The target is a DUF6457 domain-containing protein from Actinomycetes, and the chain used here may represent a single domain of it. Its binding site is a largely helical, hydrophobic surface bordered by charged side chains.

The target sequence is: MSVLEDWINAVCGELGLERCEIDRDLVLDLARDVAHGVARPGAPLTAYLLGLAVGRGEPARDAAARLTEMAENWAAEPAEKAEVPRQERGPAEEPVLDDA

The starting design is a minibinder of 77 residues: HNPNRTKEDAIMDTITIAINLKRIKKATKIAKRLIKQIEKAGEEDLDLLIEALSIVMYIIGKATGKVIALKERKAAA

Backbone model:
Amino acid sequence: MSVLEDWINAVCGELGLERCEIDRDLVLDLARDVAHGVARPGAPLTAYLLGLAVGRGEPARDAAARLTEMAENWAAEPAEKAEVPRQERGPAEEPVLDDA
Amino acid sequence: HNPNRTKEDAIMDTITIAINLKRIKKATKIAKRLIKQIEKAGEEDLDLLIEALSIVMYIIGKATGKVIALKERKAAA
């Protein structure tokens, strides 16, 4: 992880952040829970949501714990993941014709 | 209660909002670069890149949340 840590320090310098403002392990542990419980692309989204809660003033550990619980519960209910299999909604829902 | 301190607090909130908005713009550019790297990555690099992207997204979220909180505080006052 020294490569990631070095990169984070460089990003903090560019963005004007102190390194201590980022609890790397908390963020990455949450990202792993989401990747396993929901889907791998959900990890960055959940990290954003954690940040949002923290930026609004919520304690980071409380917000992370709630998001982890939601991800674990999501994995226990697979039917909730399926909105529409194969989001190929283009054939029937594409605006292929515009008579106006 | 000091009215001048209230004006100074409002000025500092405006500055803090501007700083965080600039931070979001810069962090978004970093996220776009990471996404391009992810598109080209092999499976062995993917986890590291997703971790890096997660850190950047946390930064964006935190800056966004700070802006929201400050704007809500001003509107409630």

All structures and changes in binding described here are computed from predicted interfaces, and none is measured. The binder's first helix lies against target Trp7, Val11 and Leu15 and the loop at Gly16 and Leu17. Its second helix covers a broader surface that includes target Trp7, Leu28, Arg40, Pro44 and much of the stretch from Ala47 to Arg56. Each variant is made from, and compared with, the parent sequence, meaning the best design at that point.

With phenylalanine in place of Tyr58 and glutamine in place of Glu72, both in the second helix, the binder is predicted to bind much as before. The ring at 58 stays against target Val27, Ala47, Leu50 and Gly51, exchanging Ile22 for Val54. Position 72 loses its salt bridge to target Arg56, while binder Lys62 trades a hydrogen bond to the backbone of target Glu21 for a salt bridge with that residue. These changes may offset one another, and neither substitution is kept.

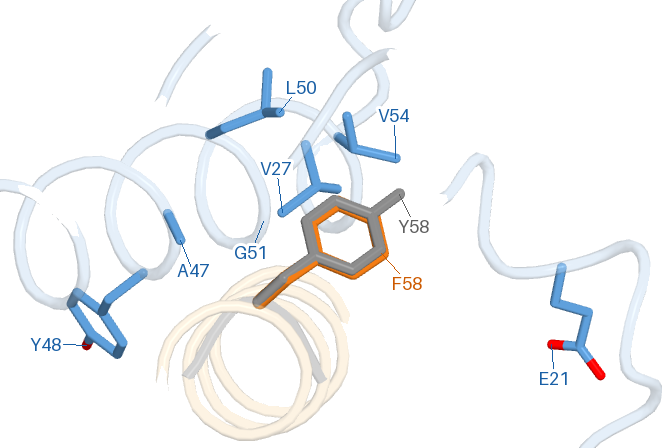
Phenylalanine (orange) in place of binder Tyr58 (gray), with target residues including Val27, Ala47, Leu50 and Val54 in blue. Here and below, any dashes link polar atoms that lie close in one sampled model; only those that persist from model to model count as bonds in the text.

Serine in place of Glu51, evaluated together with arginine in place of Lys62, neither helps nor hurts computed binding. Serine still touches target Leu28. Arginine preserves the hydrogen bonds to the backbone of target Glu21 and Gly51 and adds a salt bridge to Glu21, but the pair brings no net benefit and the parent sequence stands.

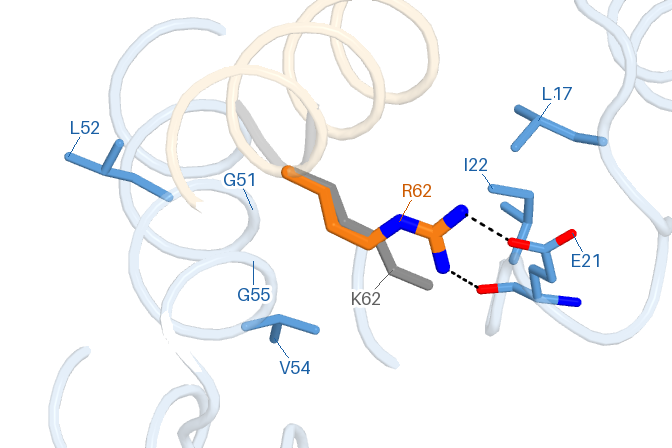
Arginine in place of binder Lys62, near target Glu21, Gly51 and Val54.

Versus the parent sequence, the variant with arginine in place of Ala27 is predicted to be the weaker binder. Either side chain at this first-helix position meets target Leu15, but with arginine present, binder Arg23 loses its contact with Leu15 and its hydrogen bonds to the backbone of Leu15 and Gly16. A long, positive side chain one turn from Arg23 plausibly crowds or repels it, and alanine is retained.

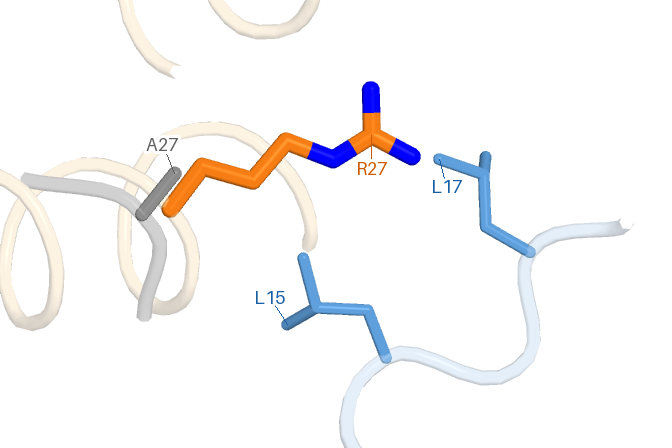
Arginine in place of binder Ala27, beside target Leu15 and Leu17.

With tyrosine in place of Ser54, the binder is expected to hold the target about as before. The serine, in the second helix, only grazes the target, whereas the ring rests on target Leu28, Ala31, Ala43 and Pro44. Binder Leu53 meanwhile loses target Pro44, and binder Tyr58 loses Ala47, so the new packing may simply displace the old. The substitution is not adopted.

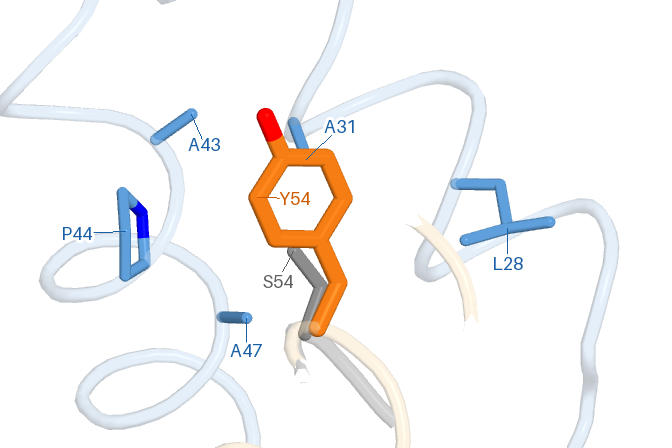
Tyrosine in place of binder Ser54, among target Leu28, Ala31, Ala43, Pro44 and Ala47.

Tyrosine in place of Ile50, a turn earlier in the same helix, helps predicted binding. Isoleucine contacts target Arg40 and Pro44, and tyrosine extends this to Pro41. Aromatic rings sit well against proline and the flat end of arginine, which may explain the gain. Binder Glu43 also forms a salt bridge with target Arg40, although binder Arg23 and Tyr58 lose packing against Leu15 and Ile22, respectively. This variant becomes the parent sequence.

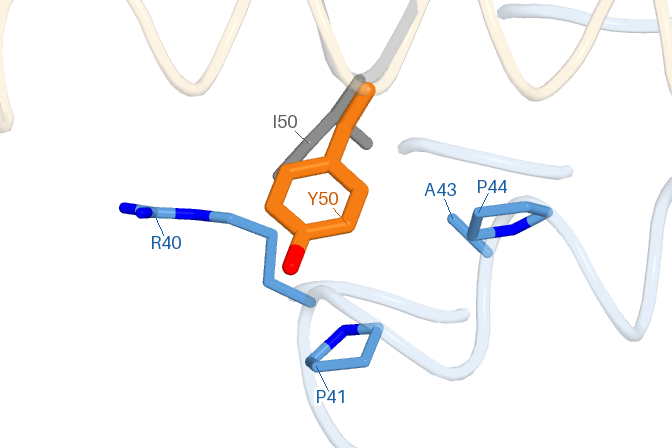
Tyrosine in place of binder Ile50, beside target Arg40, Pro41, Ala43 and Pro44.

Against this new parent, the variant with histidine in place of Lys26 is modelled as an equally good binder. Histidine maintains the first helix's contact with target Leu15 and also reaches Glu14, forming a hydrogen bond. Such a bond must compete with water and may therefore add little. Lys26 stays.

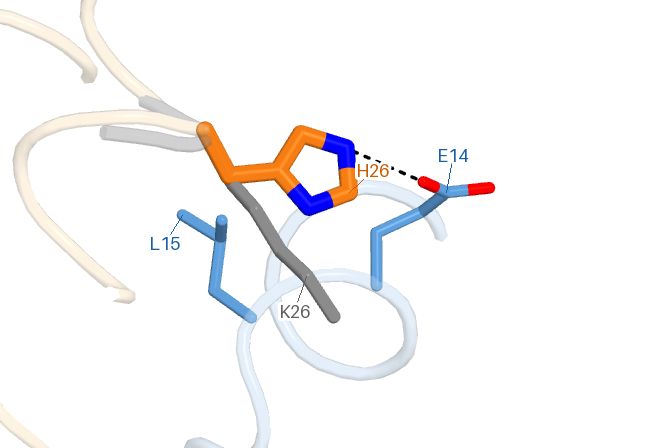
Histidine in place of binder Lys26, next to target Glu14 and Leu15.

With tyrosine in place of Ile30, one turn further along, predicted affinity is essentially unchanged. In the parent sequence isoleucine touches target Val11, while tyrosine also spans Trp7 and Glu14 and hydrogen-bonds to the latter. The wider footprint brings no evident advantage, and the substitution is set aside.

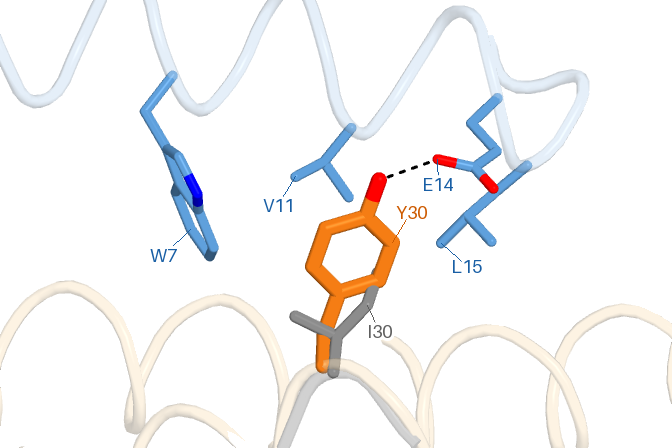
Tyrosine in place of binder Ile30, facing target Trp7, Val11, Glu14 and Leu15.

Phenylalanine in place of Tyr58, now evaluated alone, has no appreciable effect on computed binding. Both rings lie against target Val27, Ala47, Leu50 and Gly51, although binder Lys62 again loses its hydrogen bond to the backbone of target Glu21. The hydroxyl appears dispensable on this nonpolar patch, but the parent sequence keeps tyrosine.

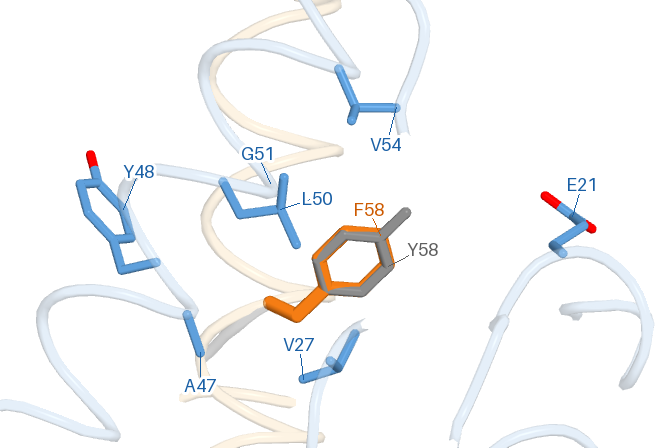
Phenylalanine in place of binder Tyr58, near target Glu21, Val27, Ala47, Leu50 and Gly51.

Versus the parent sequence, the variant with glutamine in place of Arg23 and serine in place of Ile55 is predicted to bind about equally well. Glutamine stays beside target Leu17 but lacks the hydrogen bonds to the Leu15 and Gly16 backbone. Ile55 nestles among target Trp7, Ile8, Ile22, Arg24, Val27 and Leu28, whereas serine only touches Ile8 and hydrogen-bonds to Trp7. New contacts may compensate, since the backbone of binder Ala52 bonds to Trp7 and binder Glu51 moves from target Leu28 to Leu4 and Arg32. They do not fully explain why so much lost packing is tolerated. Neither substitution is carried forward.

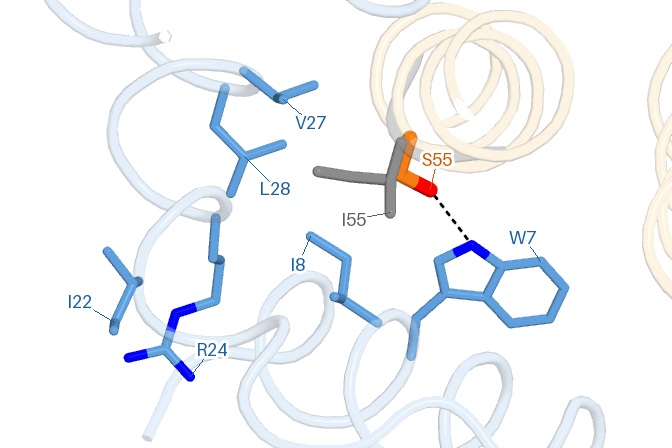
Serine in place of binder Ile55, with target Trp7, Ile8, Ile22, Arg24, Val27 and Leu28.

With methionine in place of Tyr58 and leucine in place of Thr64, the binder is expected to bind much as its parent does. Methionine covers the same target residues as the ring, suggesting that position 58 needs no aromatic group. Leucine, later in the second helix, keeps target Leu52 and adds Tyr48. The parent sequence is unchanged.

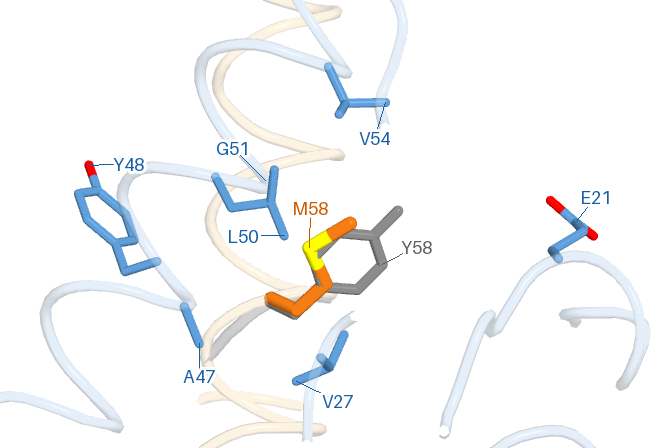
Methionine in place of binder Tyr58, near target Val27, Ala47, Leu50 and Gly51.

Lysine in place of Arg23, combined with isoleucine in place of Tyr50, hurts predicted binding. Lysine touches target Leu17 without reproducing arginine's hydrogen bonds to the target backbone, and isoleucine gives up target Pro41. The earlier single substitution at position 50 suggests that removing the tyrosine contributes, while the share due to lysine is unknown. Both are discarded.

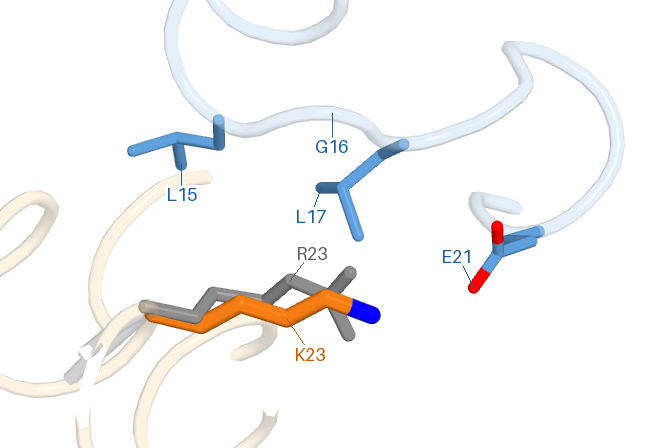
Lysine in place of binder Arg23, beside target Leu15, Gly16, Leu17 and Glu21.

Compared with the parent sequence, the variant with serine in place of Ala10 is computed to be an equally good binder. Neither residue at this first-helix position makes lasting contact with the target, which is consistent with the result, and alanine remains.

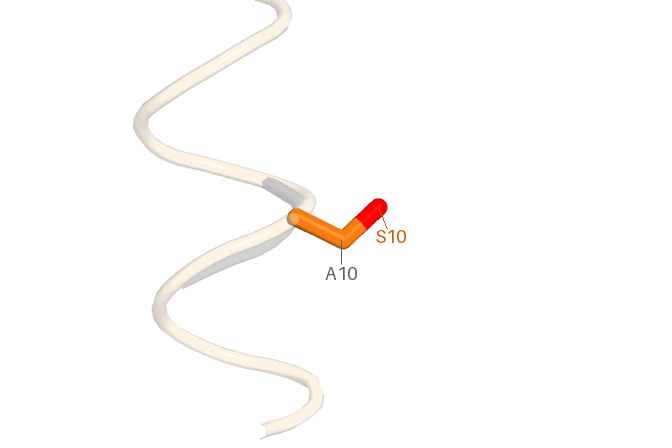
Serine in place of binder Ala10, with no target residue near enough to be drawn.

With phenylalanine in place of Ile30, modelled binding stays about the same. The ring keeps target Val11 and reaches Glu14, without the hydrogen bond that tyrosine makes. Isoleucine is retained, and it seems to supply all the hydrophobic bulk this position can use.

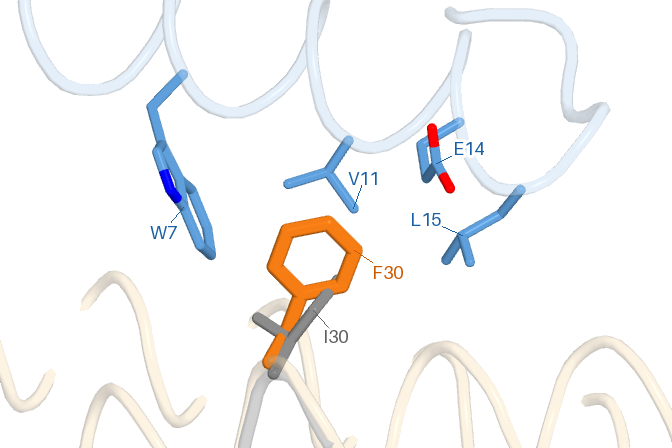
Phenylalanine in place of binder Ile30, facing target Trp7, Val11, Glu14 and Leu15.

Evaluated together, phenylalanine in place of Arg23 and leucine in place of Ser54 weaken predicted binding. Phenylalanine lies against target Leu15 and Leu17, but its ring cannot supply arginine's hydrogen bonds. Leucine settles among target Leu28, Ala31, Ala43, Pro44 and Ala47, while binder Tyr50 loses Pro41 and binder Glu43 loses its salt bridge to Arg40. The cost could arise at the target loop, around Tyr50 or in both places, and the pair is dropped.

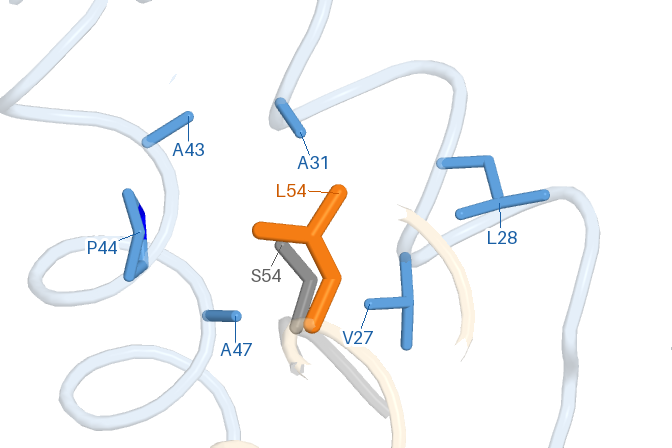
Leucine in place of binder Ser54, among target Leu28, Ala31, Ala43, Pro44 and Ala47.

Versus the parent sequence, the variant with aspartate in place of Glu51 and methionine in place of Ala52 is predicted to be the stronger binder. The shorter acid remains against target Leu28 and forms a salt bridge with Arg32. Methionine, like alanine, meets target Trp7, but its flexible, sulfur-containing side chain may cover the indole ring more fully. The two effects cannot be separated, and both substitutions enter the parent sequence.

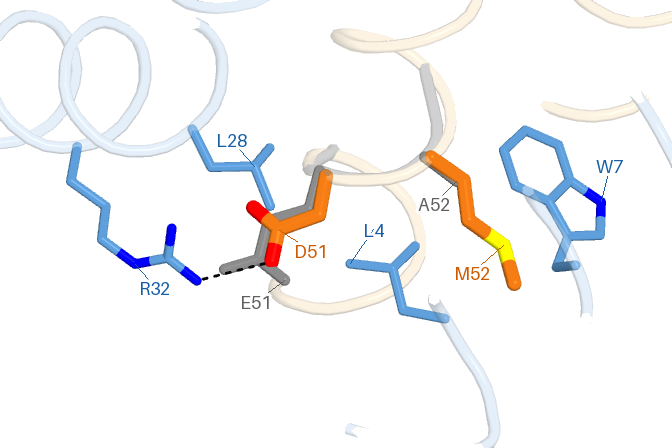
Aspartate in place of binder Glu51 and methionine in place of binder Ala52, with target Leu4, Trp7, Leu28 and Arg32.

With tyrosine in place of Arg5, the binder is predicted to bind the target more avidly. This position lies in a loop near the binder's amino terminus, and neither residue engages the target consistently, so the contacts do not explain the gain. The substitution is carried forward.

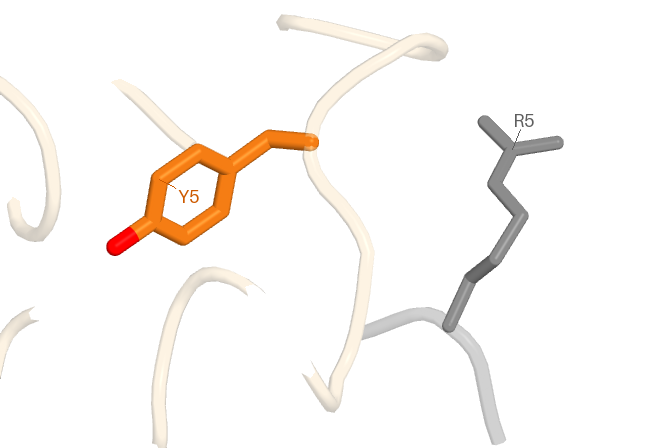
Tyrosine in place of binder Arg5, with the earlier binder superimposed on the new pose and no target residue near enough to be drawn.

The best design overall therefore carries Tyr5, Tyr50, Asp51 and Met52. It is predicted to bind far better than the starting design, and its interface is modelled with confidence. Its sequence is: HNPNYTKEDAIMDTITIAINLKRIKKATKIAKRLIKQIEKAGEEDLDLLYDMLSIVMYIIGKATGKVIALKERKAAA

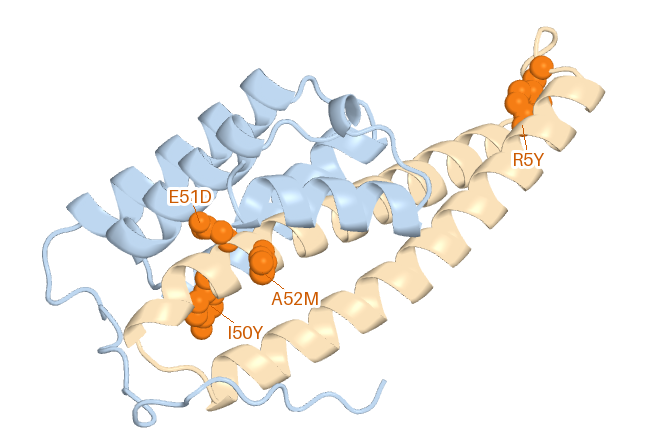
The whole final complex, with the target in pale blue, the binder in pale orange and the side chains that differ from the starting design as orange spheres.

Taken together, the predictions favor a binder whose second helix presents a broad hydrophobic face with charged residues at its margins. The clearest interface preference is for tyrosine over isoleucine at position 50, against target Arg40, Pro41 and Pro44, with binder Glu43 and Asp47 pairing with Arg40 nearby. Binder Asp51 and Met52 are favored as a pair beside target Leu28 and Trp7, although the salt bridge to Arg32 does not persist in the final model. Binder Ile55, Met57, Tyr58 and Ile59 continue the nonpolar face, while Gly61, Lys62 and Lys66 hydrogen-bond to the target backbone. Position 58 accepts phenylalanine, and methionine at 58 and serine at 55 are each tolerated in a double substitution. Tyr5 is favored without an evident interface role.

On the binder's first helix, the predictions support a small residue at 27 and a hydrophobic one at 30. Arginine at 23 is the prudent choice for bonding to the backbone of target Leu15 and Gly16, though glutamine is tolerated alongside Ser55. They argue against arginine at 27, lysine at 23 combined with isoleucine at 50, and phenylalanine at 23 combined with leucine at 54. Added bulk at binder positions 30 or 54, or further polar contacts with target Glu14 or Glu21, bring no predicted gain in these variants.